Researcher: The target is an allophanate hydrolase C-terminal domain-containing protein from Actinomycetota: MTRIFFNGQAMVGGPFHASVADALIGPVTTAPGYRFFSIRDVCPGLLPDPSVSTAIEGELYDITLDHLRDVILPGEPAELELGVIKLADGTACLSMLLARGELDRGVHQEITTYGGWRPYLATLGRTA

The starting nanobody, numbered sequentially, is: EVQLVESGGGLVQAGGSLRLSCVASGIPSLSPRMAWYRQPPGNERDWVATIIRKHPYYADSVKGRFTVSRDNAKNTLYLQMNSLEPEDTATYYCWDNKRFIWGQGTLVTVSS

Predicted complex (target, then binder):
Amino acid sequence: MTRIFFNGQAMVGGPFHASVADALIGPVTTAPGYRFFSIRDVCPGLLPDPSVSTAIEGELYDITLDHLRDVILPGEPAELELGVIKLADGTACLSMLLARGELDRGVHQEITTYGGWRPYLATLGRTA
Amino acid sequence: EVQLVESGGGLVQAGGSLRLSCVASGIPSLSPRMAWYRQPPGNERDWVATIIRKHPYYADSVKGRFTVSRDNAKNTLYLQMNSLEPEDTATYYCWDNKRFIWGQGTLVTVSS
């Protein structure tokens, strides 16, 4: 088993949640030092940045590496890559991150100030 | 140009069945993660089912009644809908999650 942080489509109420629902531990927040981006308003991208003090809301899950390989990673967009983050309690876990070079493309809207995907979607009149 | 085209919608009596198809063109294969959504009249688009490779997942409201499947040789995603209820009335859309594209939709109407 390994821990993974989800902050978008896989969260409770989201279109991918059913694939991980049995693995849910609960709501969590990243440590300070993370920025948050919208990728075509379909999914978010999390970016570590030690120069900021912002933290991003999400959910913690306990999954197998087989499930990660066979269910989570297939079909992830090229804009995201698997990495490691720190949670507010100081522990480390897996997370999908905004891929290297994506920030430099300048095409993703920064949504850090909303603090999470659900607050951002509410501004679009959406629930998921 | 990549396109998703849904078909198989129509009018059906409550308790009946329909099979929807979504044919992808302009790509060599369906994405590993494909989904069905539906939009009831006057409402938001709701998630129905997702298939990741061969692993299907369903919304609670359709679990046990609907079956999502795929035929990669035909670039086609299917939704078998059984035991239809009037609440299943909606326009049904195919979604390619990796490419971020929607189909044009097919209308399903379930009468009492």

Modeller: All structures and effects on binding here are computed, not measured.

Researcher: What does mutating the binder's histidine 55 to tyrosine, in CDR2, do?

Modeller: Predicted affinity is higher. Histidine only grazes the target's Asp70 and Val71, whereas tyrosine rests against Val71, probably covering that nonpolar side chain better. Elsewhere, binder Trp47 leaves target Ala18, and binder Asn97 loses its hydrogen bond to target Gln9. This variant becomes the running best.

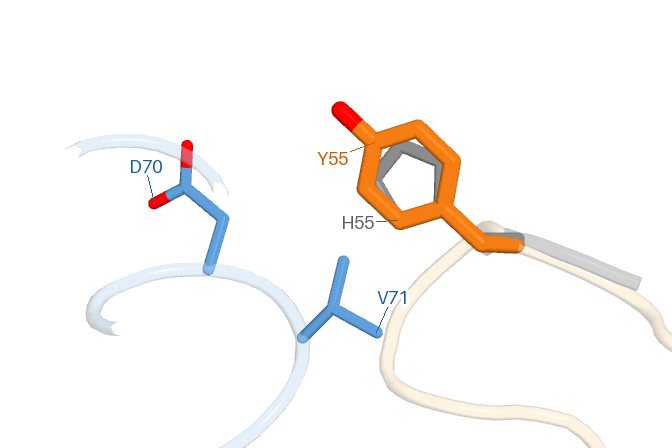
Histidine 55 to tyrosine, with the old side chain gray, the new one orange, and target Asp70 and Val71 blue. Each close-up shows one of several predicted models, with close polar atoms joined by dashes; the text follows the consensus of the predictions, so the two can differ.

Researcher: And tyrosine 57 to phenylalanine, in the same loop?

Modeller: That is predicted to diminish binding. Both rings touch the target's Ala18, Ser19 and Val71, so the contacts don't explain why losing the hydroxyl matters.

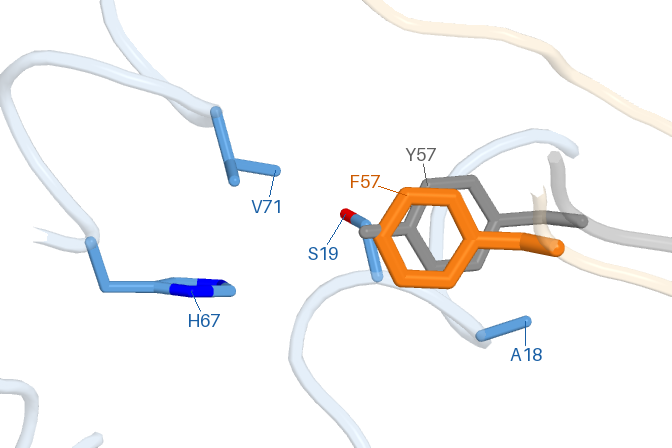
Tyrosine 57 to phenylalanine, with target Ala18, Ser19, His67 and Val71.

Researcher: What about tyrosine 57 to tryptophan?

Modeller: The modelled interaction gets much weaker, and no reliable pose emerges. The larger ring may not fit where tyrosine meets the target's helical Ala18, Ser19 and Val71.

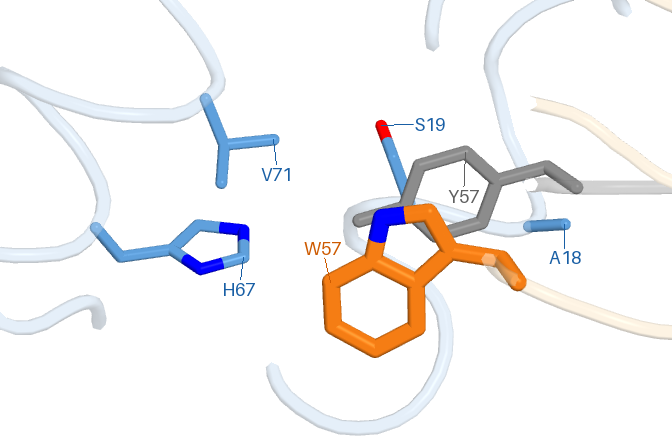
Tyrosine 57 to tryptophan, with target Ala18, Ser19, His67 and Val71.

Researcher: How does arginine 53 to lysine, also in CDR2, fare?

Modeller: Predicted affinity is lower. Lysine keeps the salt bridge to target Asp70 and the contact with Pro74, but the binder's Tyr55 comes away from target Val71. The cost may therefore lie in neighbouring packing.

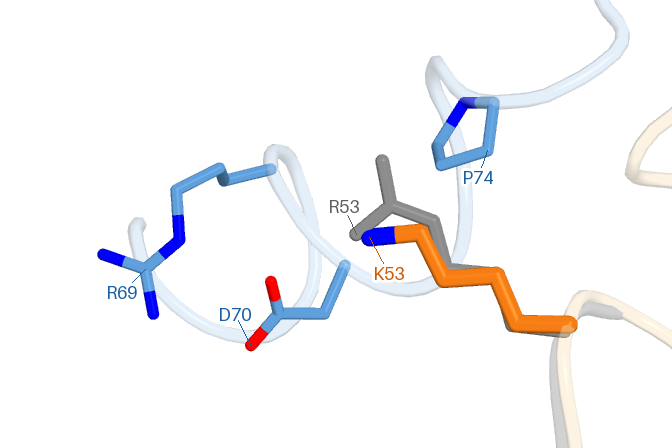
Arginine 53 to lysine, beside target Arg69, Asp70 and Pro74.

Researcher: In CDR1, what happens with arginine 33 to glycine?

Modeller: This variant is expected to be a weaker binder. Arginine forms a salt bridge with target Glu76, hydrogen-bonds to the Ile72 backbone and lies against Phe16 and Gly75. Glycine, lacking a side chain, merely brushes Pro74. Binder Ile52 picks up target Phe16 and Pro74, apparently too little compensation, while binder Pro32 loses target Gly75.

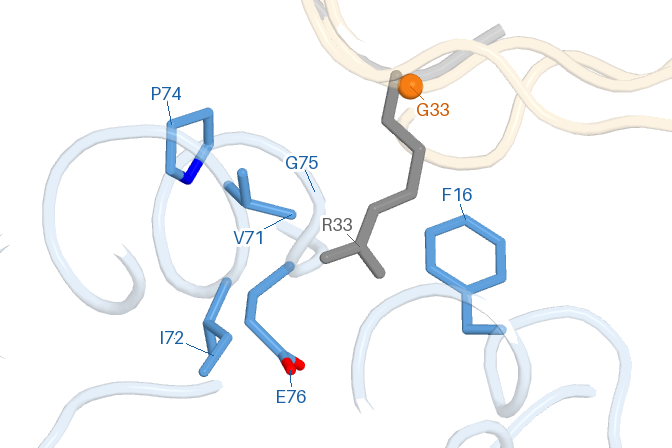
Arginine 33 to glycine, with target residues including Phe16, Ile72 and Glu76.

Researcher: Suppose arginine 33 to lysine comes with isoleucine 52 to arginine, in CDR2?

Modeller: Predicted affinity is far lower, with no dependable pose. Binder Ile52 normally touches target Val71, where a long, charged side chain could be unwelcome, but this variant alone cannot separate the mutations.

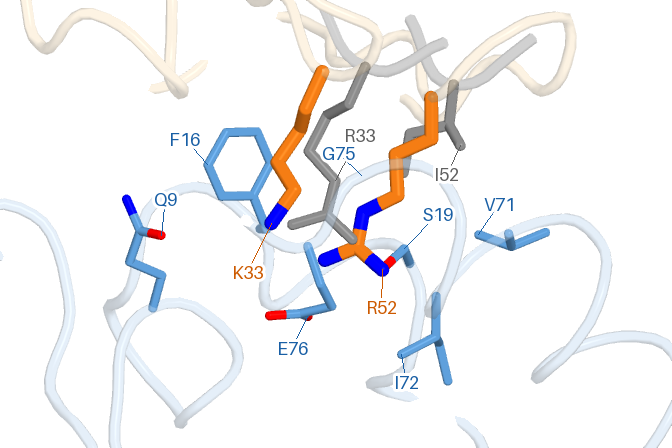
Arginine 33 to lysine and isoleucine 52 to arginine, near target Phe16, Val71 and Glu76.

Researcher: What about proline 32 to histidine in CDR1, with phenylalanine 100 to valine in CDR3?

Modeller: The pair is predicted to diminish binding sharply, leaving the binder's placement uncertain. Proline sits against target Pro74 and Gly75, while phenylalanine spans Ile39, Arg40, Val42, Cys43 and Pro77. Histidine may disturb its loop, or valine may be too small for that broad patch.

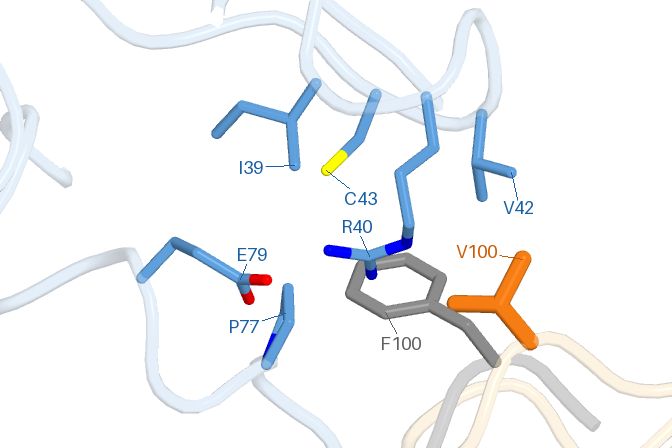
Phenylalanine 100 to valine, with target residues including Ile39, Val42 and Pro77.

Researcher: And isoleucine 52 to asparagine, with lysine 98 to valine in CDR3?

Modeller: The modelled interaction gets far weaker, without a trustworthy pose. Asparagine puts a polar group where isoleucine meets target Val71, and branched valine replaces a flexible lysine lying against target Gly75. Either could be responsible.

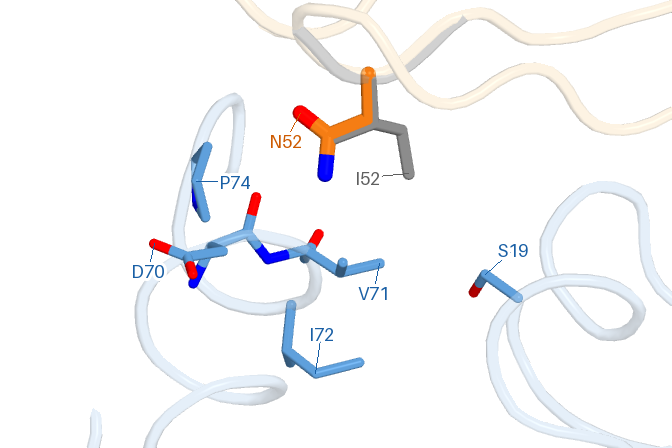
Isoleucine 52 to asparagine, laid onto the earlier design's pose, near target Ser19, Val71 and Pro74.

Researcher: How about threonine 50 to arginine in CDR2, plus asparagine 97 to glycine in CDR3?

Modeller: That is expected to be a much weaker binder, and its pose is unresolved. Both original residues touch target Phe16. Arginine might crowd that ring and glycine might uncover it, though neither effect is isolated.

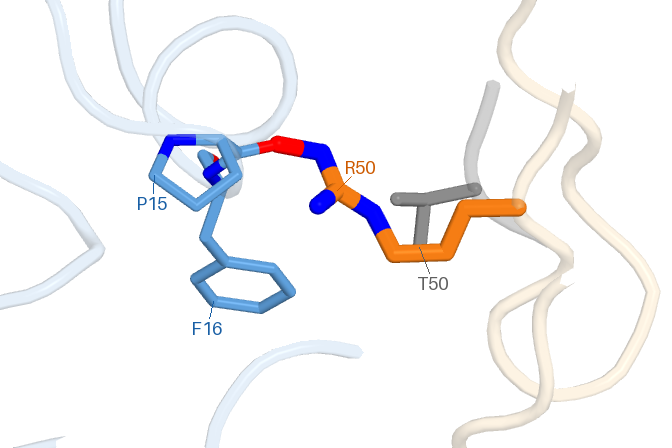
Threonine 50 to arginine, beside target Pro15 and Phe16.

Researcher: What does proline 32 to valine do alone?

Modeller: Predicted affinity is much lower, and no convincing complex forms. Valine is nonpolar too, which suggests that proline's ring shape or backbone restraint matters against target Pro74 and Gly75. The running best still carries only the Tyr55 mutation.

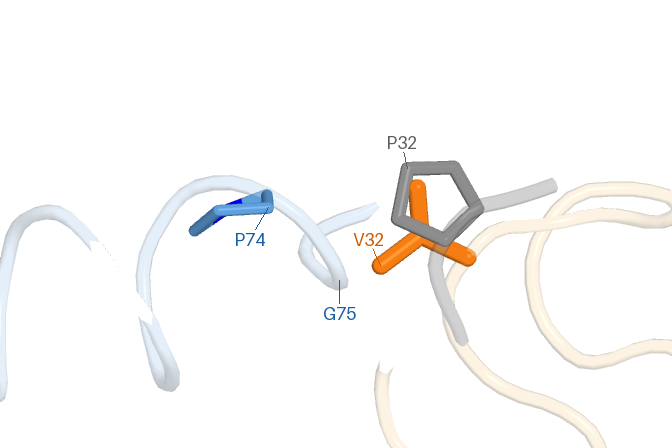
Proline 32 to valine, beside target Pro74 and Gly75.

Researcher: And arginine 33 to lysine alone?

Modeller: It is predicted to boost binding greatly, giving a new running best. Lysine gives up the hydrogen bond to target Ile72 but keeps the Glu76 salt bridge and the contacts with Phe16 and Gly75. Binder Lys98 gains a backbone-to-backbone hydrogen bond with target Gly75, perhaps because the slimmer side chain lets CDR3 settle. The earlier pairing's loss thus seems to depend on Arg52.

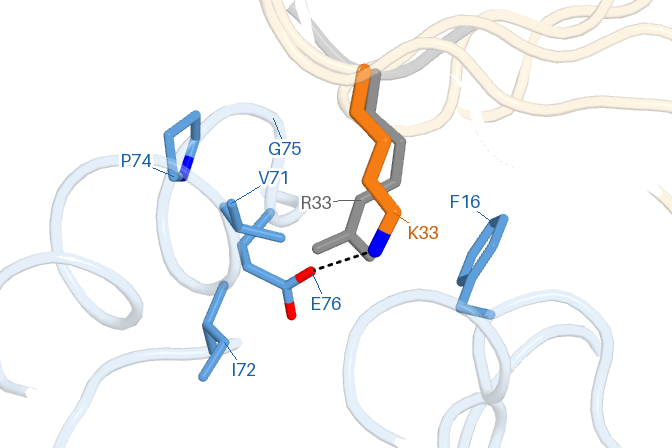
Arginine 33 to lysine, with target residues including Phe16, Gly75 and Glu76.

Researcher: With Lys33 in the binder, what does tyrosine 57 to phenylalanine do?

Modeller: The modelled interaction gets much weaker. The ring still meets target Ala18, Ser19 and Val71. Farther away, binder Pro32 loses target Gly75, and framework Glu44 gains a hydrogen bond to target Thr127. The binder may shift, but the hydroxyl's role remains unexplained.

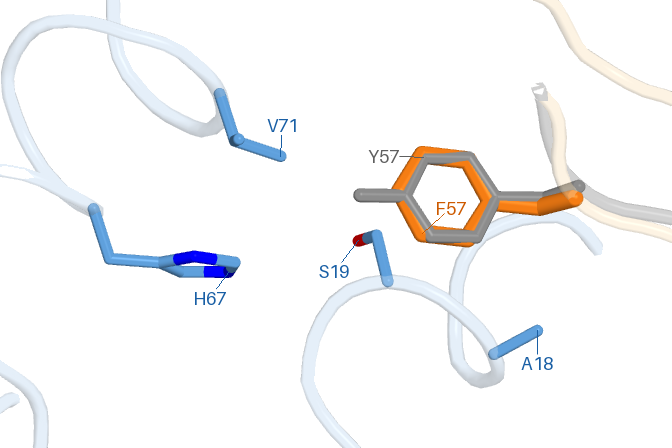
Tyrosine 57 to phenylalanine, with target Ala18, Ser19, His67 and Val71.

Researcher: What about lysine 33 to isoleucine?

Modeller: Predicted affinity is far lower, and the binder cannot be placed reliably. Like glycine, isoleucine cannot pair with target Glu76, which suggests that positive charge matters here.

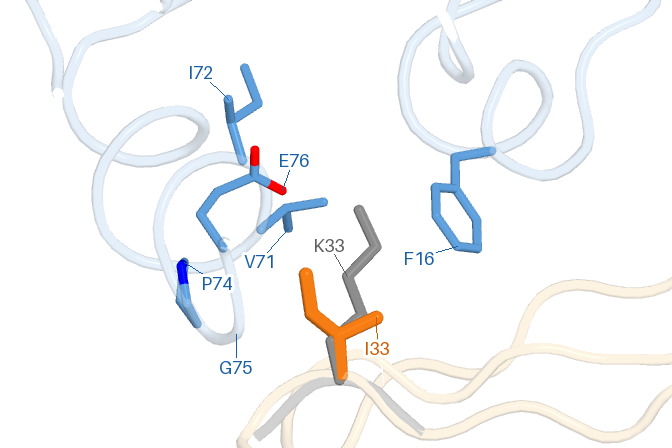
Lysine 33 to isoleucine, laid onto the earlier design's pose, near target Phe16, Gly75 and Glu76.

Researcher: And phenylalanine 100 to tyrosine?

Modeller: This mutation is predicted to diminish binding greatly. Of phenylalanine's broad target patch, tyrosine keeps only Val42. Binder Lys33 loses its salt bridge, Pro32 leaves target Gly75, and binder Trp95 leaves target Val42. The hydroxyl probably fits poorly on this largely nonpolar surface, unsettling the wider interface.

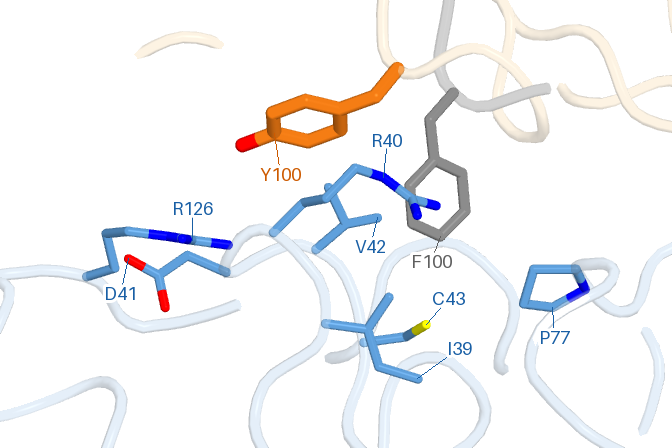
Phenylalanine 100 to tyrosine, with target residues including Ile39, Val42 and Pro77.

Researcher: How does lysine 33 to arginine fare with isoleucine 52 to valine?

Modeller: This variant is expected to be a stronger binder and becomes the running best. Arginine keeps the contacts with target Glu76, Phe16 and Gly75, adding a hydrogen bond to Gln9. Valine touches target Phe16 and Pro74 as well as Val71. Binder Tyr55 gains target Asp70, while binder Asn97 leaves target Phe16. The smaller valine may make room for arginine, but neither earns the credit alone.

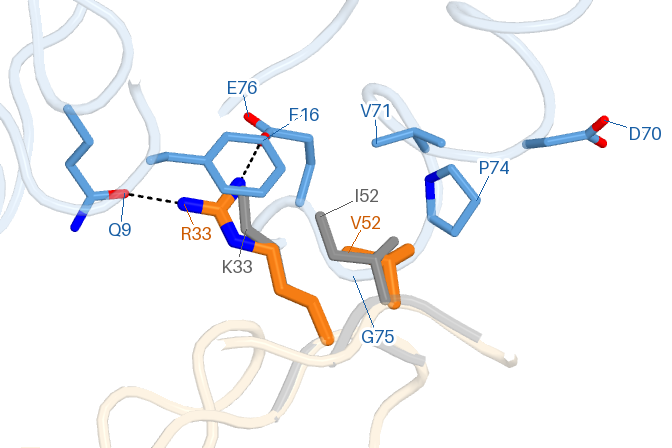
Lysine 33 to arginine and isoleucine 52 to valine, near target Gln9, Phe16, Val71 and Glu76.

Researcher: From there, what about arginine 33 to lysine with tyrosine 57 to lysine?

Modeller: Predicted affinity is much lower, with no credible pose. Removing the ring that covers target Ala18, Ser19 and Val71 is a plausible cause, although the binder's Lys33 might also suit Val52 poorly.

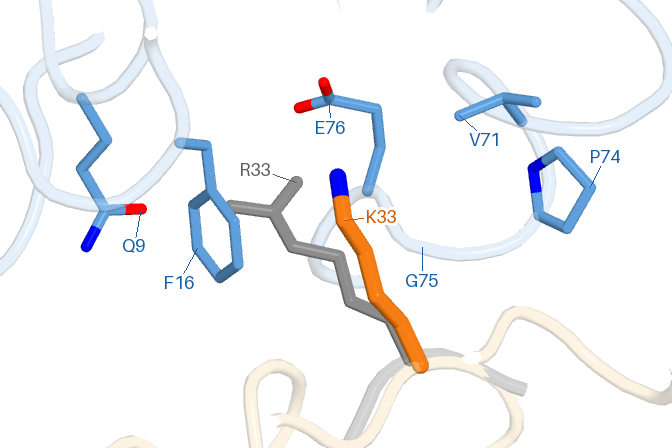
Arginine 33 to lysine, with target residues including Gln9, Phe16 and Glu76.

Researcher: Which design is best overall?

Modeller: The one carrying histidine 55 to tyrosine and isoleucine 52 to valine, with position 33 back at arginine. Its predicted affinity is far higher than the starting design's, and its interface is modelled with confidence: EVQLVESGGGLVQAGGSLRLSCVASGIPSLSPRMAWYRQPPGNERDWVATIVRKYPYYADSVKGRFTVSRDNAKNTLYLQMNSLEPEDTATYYCWDNKRFIWGQGTLVTVSS

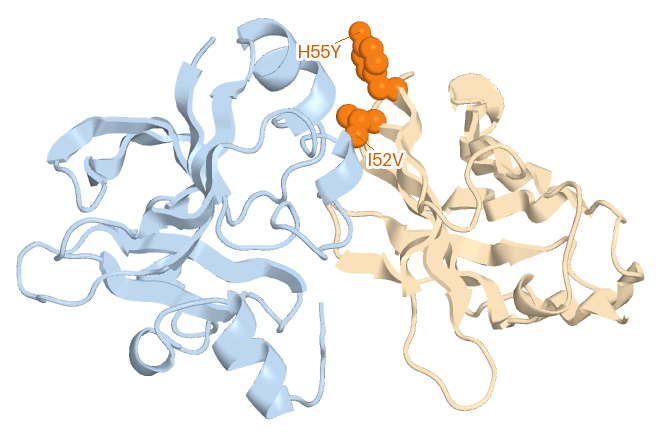
The final complex, with the target pale blue, the binder pale orange and side chains that differ from the start as orange spheres.

Researcher: What does this target want from a binder?

Modeller: The predictions favor a positive charge at binder position 33, facing target Glu76: lysine alongside the binder's Ile52 or, better, arginine alongside Val52. They favor a compact nonpolar residue at 52 and tyrosines at 55 and 57 around target Val71. Binder Pro32 suits target Pro74 and Gly75, and binder Phe100 suits the patch around target Val42. Arginine is preferred to lysine at 53, although its salt bridge is absent from the final model.

They disfavor uncharged residues at 33, replacing Pro32, and even small aromatic changes, such as removing the hydroxyl at 57 or adding one at 100. Arginine at 50 and polar or charged residues at 52 also look risky, though that evidence comes only from paired mutations.